Mutating an antibody against the RGS domain of RGS5

The target was the RGS domain of pig regulator of G-protein signaling 5: SLDKLLQNNYGLASFKSFLKSEFSEENLEFWMACEDYKKIKSPVKMAEKAKKIYEEFIQSEAPKEVNIDHFTKEITMKNLVEPSPSSFDVAQKRIYALMEKDSLPRFVRSEFYQEFI

The starting antibody Fv, its heavy (HC) and light (LC) chains each numbered sequentially, was: VH: EVQLLESGGGLVQPGGSLRLSCAASGFTFSRYHMSWVRQAPGKGLEWVSSISHSSDTIYYADSVKGRFTISRDNSKNTLYLQMNSLRAEDTAVYYCARHSRDPDIPANAFDVWGQGTTVTVSS VL: QAVLTQPASLSASPGASASLTCTLRSGLNVGDYDIYWYQQKPGSPPQYLLRYNSDSDKQQGSGVPSRFSGSKDASANAGILLISGLQSEDEADYYCMIVHYTDRVFGGGTKLTVL

Predicted complex (target, then binder):
Amino acid sequence: SLDKLLQNNYGLASFKSFLKSEFSEENLEFWMACEDYKKIKSPVKMAEKAKKIYEEFIQSEAPKEVNIDHFTKEITMKNLVEPSPSSFDVAQKRIYALMEKDSLPRFVRSEFYQEFI
Amino acid sequence: EVQLLESGGGLVQPGGSLRLSCAASGFTFSRYHMSWVRQAPGKGLEWVSSISHSSDTIYYADSVKGRFTISRDNSKNTLYLQMNSLRAEDTAVYYCARHSRDPDIPANAFDVWGQGTTVTVSS
Amino acid sequence: QAVLTQPASLSASPGASASLTCTLRSGLNVGDYDIYWYQQKPGSPPQYLLRYNSDSDKQQGSGVPSRFSGSKDASANAGILLISGLQSEDEADYYCMIVHYTDRVFGGGTKLTVL
Repeated sequence: SLDKLLQNNYGLASFKSFLKSEFSEENLEFWMACEDYKKIKSPVKMAEKAKKIYEEFIQSEAPKEVNIDHFTKEITMKNLVEPSPSSFDVAQKRIYALMEKDSLPRFVRSEFYQEFI
Repeated sequence: EVQLLESGGGLVQPGGSLRLSCAASGFTFSRYHMSWVRQAPGKGLEWVSSISHSSDTIYYADSVKGRFTISRDNSKNTLYLQMNSLRAEDTAVYYCARHSRDPDIPANAFDVWGQGTTVTVSS
Repeated sequence: QAVLTQPASLSASPGASASLTCTLRSGLNVGDYDIYWYQQKPGSPPQYLLRYNSDSDKQQGSGVPSRFSGSKDASANAGILLISGLQSEDEADYYCMIVHYTDRVFGGGTKLTVL
């Protein structure tokens, strides 16, 4: 499962290599950035990280823009008015679902997965 | 209008070097992964190299590893291919290709192509 | 053995259908790969047509007519490009492509002639 893959250091490295080979690593990078974001204790540092995540992954024409629907972007933008640990939760769940539905089936059919197992 | 325009081709002797350029316009170049694909006279397509939008990930075909270097300058909307130690079998039309970012098309589809620039390696 | 094999040429009549094959080498399974198709007319760069993995997981390129479709033949270990209702402008070279590990691998191409 995707959960087990993301908890295994070797599985995560293999999945990251697969996503790089398909040039879709931004989904995993966003997911990981959101995990790191939730660990931030300082409100000032949290706000700084939230701005960086938004500018890199969320805003229109961002260099690593992840593919989320307009509704999810609007919720995320409203949540960023006052950043909290949950500010990216909706977007993060959508990206997780995308990776599970789209990337994971191809990964388990790939040479990357065969070399991992 | 989305356009890719290759340049820098020409006639070169074996062992020589050339640098190809691909000027992008009509889209936000820094968002897109890019590739070079070549086609020898009368032959089929051969993938040469790919580079991610940020240059963090780069791949080469075995036939060009160690001799060719792909790079990009996002501030100039330009993709490059530095070709060193050229051989007769490198003779081809070189196409610049853009990877799709359409959510319904995987990023491995080359959805925009340039017109190509011709490289001839001959004594 | 080449990774992808395409017949060098194929002829078909206007209004008929053409079935272009893209066979994976022994040791690879067509069920494991998305199959990408490109069209190239003389003097022009290639153009993306479509991608096929399954009937529920496929995409048509922008502006590509619905008479172009993809499929797979598991018993032949091949991707298939079907062109129905052939028109004279369909005369072109057709290339399949897969992503194999980190490599983008093209077939040798099929020249389709519409007679």

Every structure I describe was modelled, and every effect on binding was predicted from those models rather than measured.

The first mutant combined HC T57N with LC D57S, and the predicted result was a slight loss of binding. In the parent, HC T57 rested against target F23, while LC D57 had no lasting contact. The mutant could not be placed reliably on the target, so the cause stayed unclear, and the parent was kept.

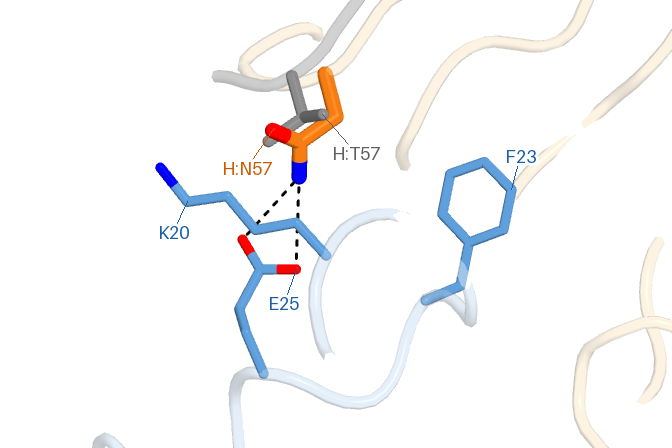
HC T57N near target K20, F23 and E25, with the old side chain gray, the new one orange and target residues blue. These views use one predicted model apiece and draw its polar contacts as dashes; only those that persist from model to model count as bonds in the text.

Next came HC R31Y with HC H53R; predicted affinity roughly matched the parent's. HC Y31 gave up arginine's salt bridges to target E61 and E65, instead lying along E61, A62 and P63. HC R53 traded contact with target K64 for a salt bridge to E26 and a hydrogen bond to the P63 backbone. Gains and losses may have cancelled, and neither mutation was retained.

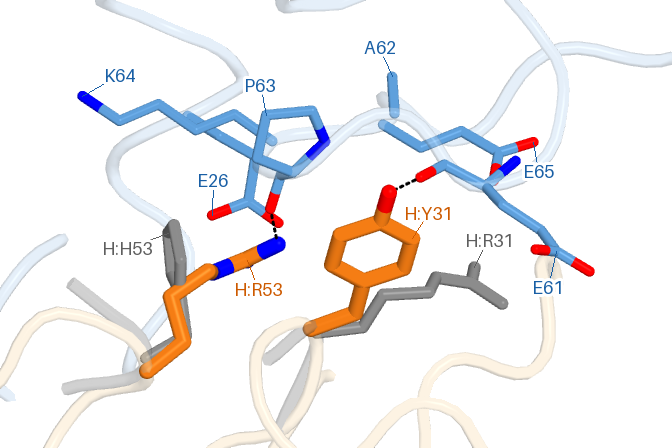
HC R31Y and HC H53R with target E26 and E61 through E65.

If I had to sum up the prediction for HC T28K with HC N108H in a word, it'd be neutral. The lysine turned a hydrogen bond with target E61 into a salt bridge, and the histidine added a hydrogen bond to target E22. Contacts with target N67 and R109 disappeared elsewhere, perhaps offsetting these, and the parent stayed.

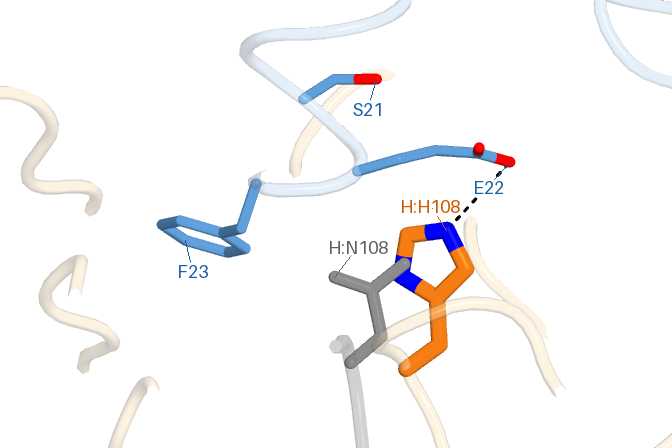
HC N108H beside target S21, E22 and F23.

With HC T57I and LC N53H, the predicted grip tightened. The isoleucine still touched target F23 and also reached K20, plausibly suiting the aromatic ring and the lysine's hydrocarbon stem. LC H53 lay against target R109 and hydrogen-bonded to it, where asparagine had lacked a steady partner. Either mutation could have supplied the gain, and together they made the new parent.

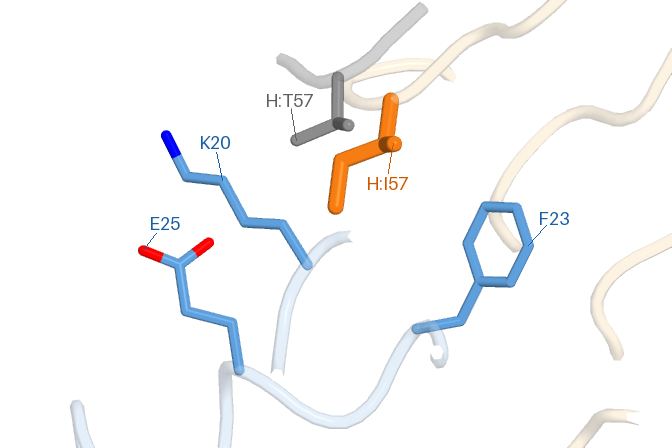
HC T57I beside target K20, F23 and E25.

Relative to that parent, HC S52V with HC I105H was predicted to bind far worse. HC S52 had sat against target F23, whereas HC I105 had made no consistent contact. Branched valine may have crowded the ring, but without a trustworthy model of the mutant complex, that was a guess. Both mutations were dropped.

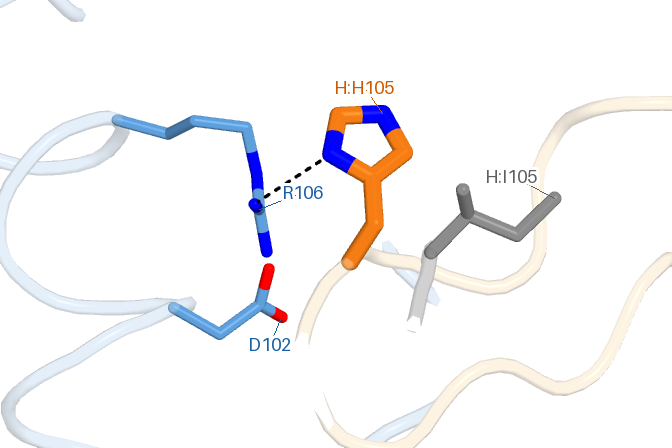
HC I105H with target D102 and R106.

After HC N108K and LC D34Q, the modelled interface was plausibly much less stable, and no dependable binding geometry emerged. In the parent, HC N108 hydrogen-bonded to target E22, and LC D34 formed a salt bridge with target R109. Glutamine removed that bridge's negative charge, and lysine, although opposite in charge to E22, may have been too long for the space. The parent stood.

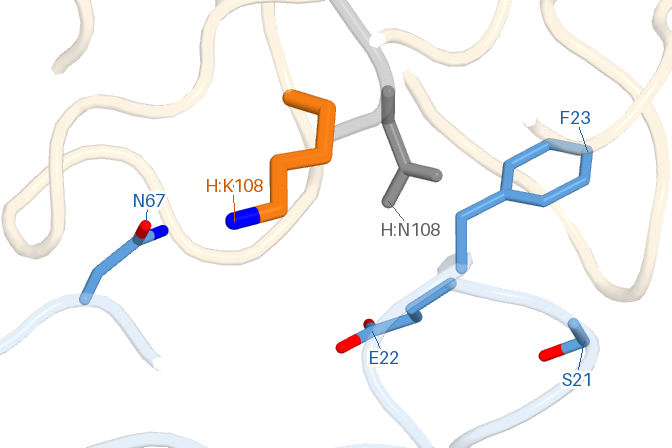
HC N108K among target S21, E22, F23 and N67.

When the binder took on HC T28N and HC I57D, the result was a large predicted loss of binding. HC T28 had only grazed target E61, while HC I57 had leaned on target K20 and F23. I suspected the cost of putting a carboxylate beside that ring and near target E25, though there was no convincing pose to check. The pair was discarded.

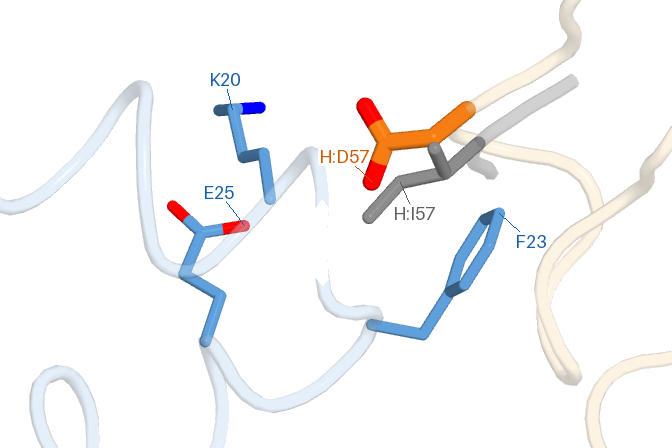
HC I57D near target K20, F23 and E25.

Then came HC H33Y with LC H53F; computed affinity fell far below the parent's. HC H33 had touched target F23 and hydrogen-bonded to its backbone, and LC H53 had hydrogen-bonded to target R109. Tyrosine may have been too bulky, and phenylalanine lacked histidine's ring nitrogens. The mutant's placement was too uncertain to separate these ideas, and it went no further.

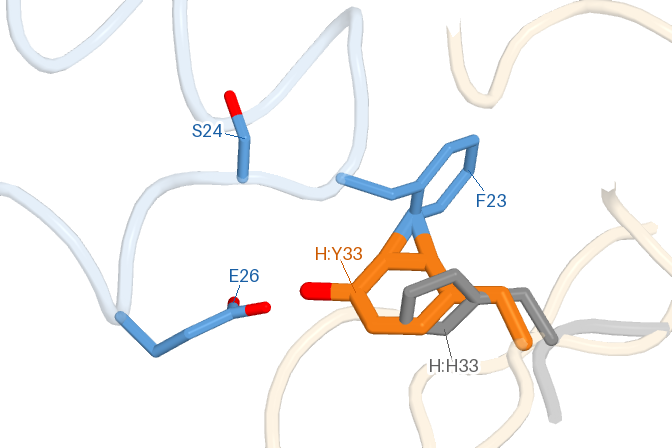
HC H33Y beside target F23, S24 and E26.

In a word, the prediction for HC R31K with LC H53N was neutral. Lysine moved the salt bridge from target E65 to E61 and added hydrogen bonds to the backbone there. The restored LC asparagine kept a hydrogen bond to target R109, suggesting that the histidine ring was not essential. The parent was unchanged.

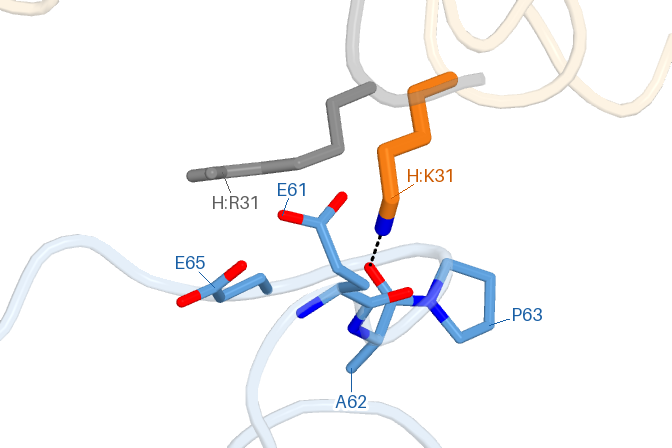
HC R31K with target E61, A62, P63 and E65.

The predicted grip of the mutant carrying HC R31H and HC P103N loosened. Histidine, mostly uncharged at neutral pH, lost the salt bridge to target E65 and merely brushed it. HC N103 hydrogen-bonded to target N67, which proline had hardly reached, but that apparently did not compensate. Neither mutation was kept.

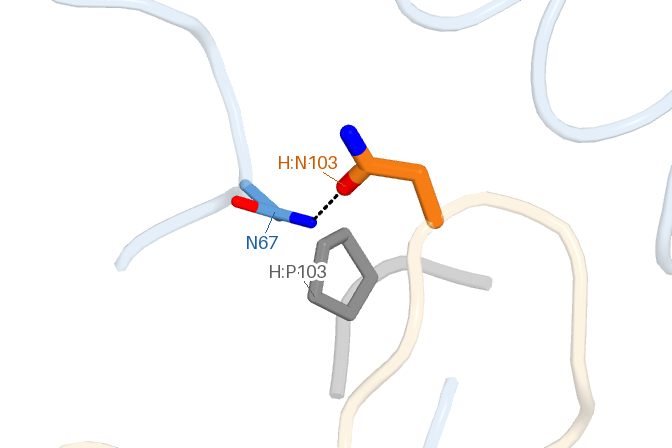
HC P103N beside target N67.

Relative to the parent, HC H99Y with LC D32N was expected to bind better. Tyrosine met target F23 as histidine had, perhaps offering a broader aromatic surface. LC N32 settled against target R109, which aspartate had only skimmed, and LC T102 gained contact with target S21. The credit could not be divided, and this mutant became the parent.

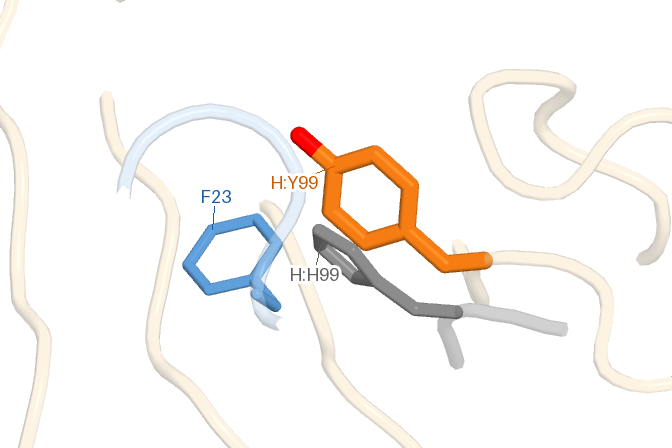
HC H99Y beside target F23.

After HC H53R and HC I105V, the modelled interface was plausibly a little more stable. Histidine had scarcely reached target P63; the longer arginine formed a salt bridge with target E26 and lay along K64 and E65, hydrogen-bonding to their backbones. HC position 105 had no steady contact either way. Arginine seemed the likelier contributor, although it had brought no net gain alongside HC R31Y. Both mutations were carried forward.

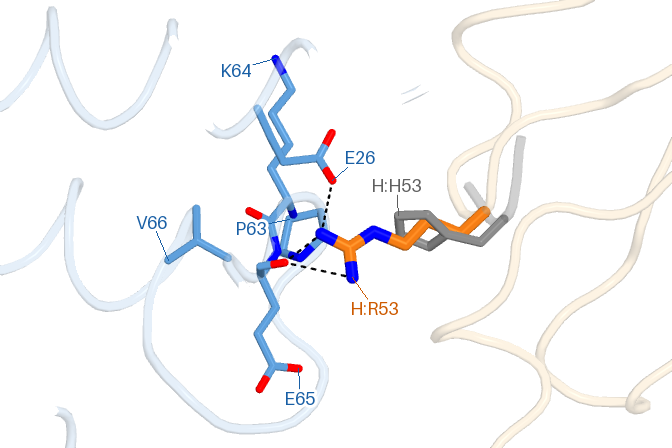
HC H53R with target E26 and P63 through V66.

When the binder took on HC R31K and HC I57T, the result was essentially no change in predicted binding. Lysine lost the salt bridge to target E65. Threonine preserved isoleucine's contacts with target K20 and F23 while adding hydrogen bonds to K20 and E25, so this site seemed to accept either branched residue. The parent remained.

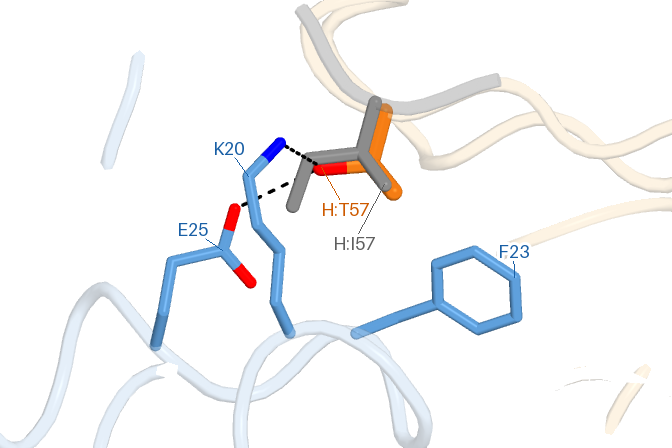
HC I57T near target K20, F23 and E25.

Another mutant paired HC R31H with HC Y59M; predicted affinity decreased. Histidine hydrogen-bonded to target E61 but again gave up the E65 salt bridge. Methionine still touched target S21 and F23, yet lost tyrosine's hold on K20, including a backbone hydrogen bond. Either loss could have mattered, and the pair was set aside.

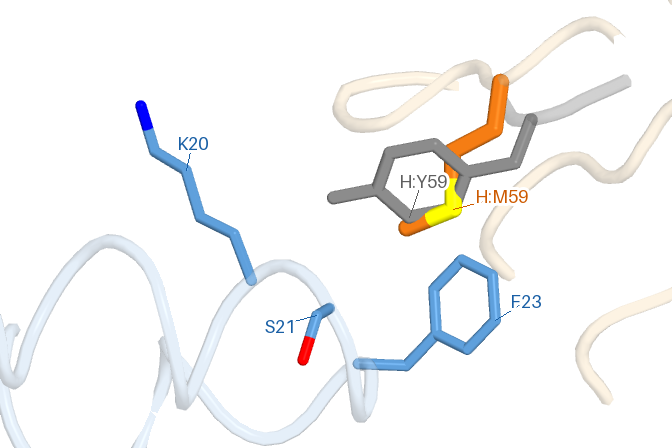
HC Y59M beside target K20, S21 and F23.

My word for the computed effect of HC R101T with LC H100R would be neutral. The HC mutation removed only a glancing contact with target N67. LC R100 replaced histidine's close contact with target E111 by a salt bridge, whose attraction may have been offset by the cost of shedding water. The parent was retained.

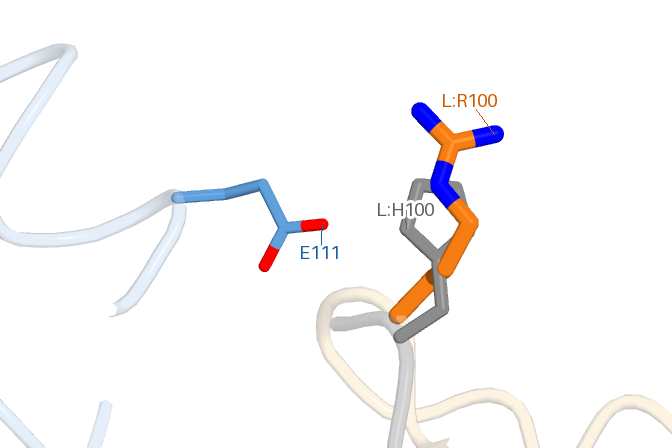
LC H100R beside target E111.

With HC R31N and LC D57T, the predicted grip loosened. Asparagine lost the salt bridge to target E65. LC D57, unengaged in the starting design, formed a salt bridge with target R109 in this parent; threonine made no steady contact, and LC H53 lost its hydrogen bond to R109 too. Removing charge at either site could explain the decline, and neither mutation was adopted.

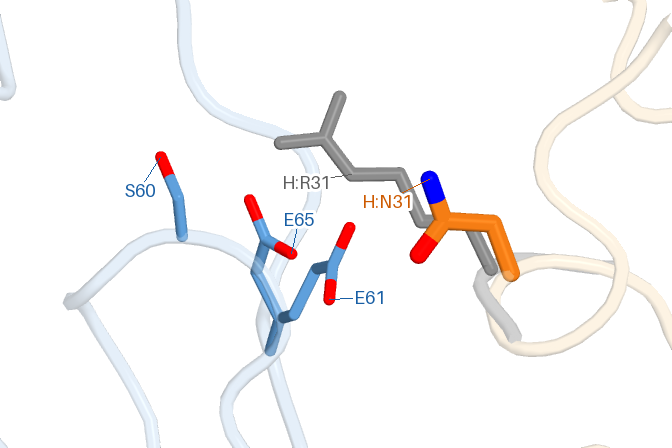
HC R31N near target S60, E61 and E65.

The best design therefore carried HC H53R, T57I, H99Y and I105V, with LC D32N and N53H. It was predicted to bind far better than the start, with moderate confidence in its modelled interface. Its sequence was: VH: EVQLLESGGGLVQPGGSLRLSCAASGFTFSRYHMSWVRQAPGKGLEWVSSISRSSDIIYYADSVKGRFTISRDNSKNTLYLQMNSLRAEDTAVYYCARYSRDPDVPANAFDVWGQGTTVTVSS VL: QAVLTQPASLSASPGASASLTCTLRSGLNVGNYDIYWYQQKPGSPPQYLLRYHSDSDKQQGSGVPSRFSGSKDASANAGILLISGLQSEDEADYYCMIVHYTDRVFGGGTKLTVL

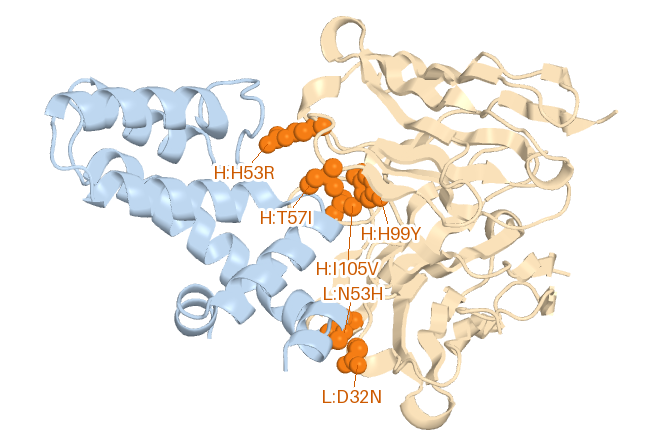
The final complex, with the target pale blue, the binder pale orange and side chains differing from the start as orange spheres.

So what did this target want? Mutations always came in pairs, so these lessons are inferences. The predictions favored a close enclosure for target F23, with aromatic side chains at HC H33, Y59 and Y99, small serines at HC 50 and 52, and isoleucine or threonine at HC 57. Beside it, they favored arginine at HC 53, reaching target E26 and the K64 and E65 backbone, and an uncharged hydrogen-bonding residue at HC 108 for target E22. Facing target E61 and E65, HC 31 did well with arginine or lysine; tyrosine was tolerated alongside HC H53R, while mutants with histidine or asparagine fared worse.

On the light chain, the predictions favored acidic LC D34 and D57 around target R109, with histidine or asparagine at LC 53, while LC Y33, H100 and Y101 covered target E111. They argued against stripping R109 of those partners, enlarging HC H33 or S52, exchanging HC Y59 for methionine, or placing aspartate at HC 57 or lysine at HC 108.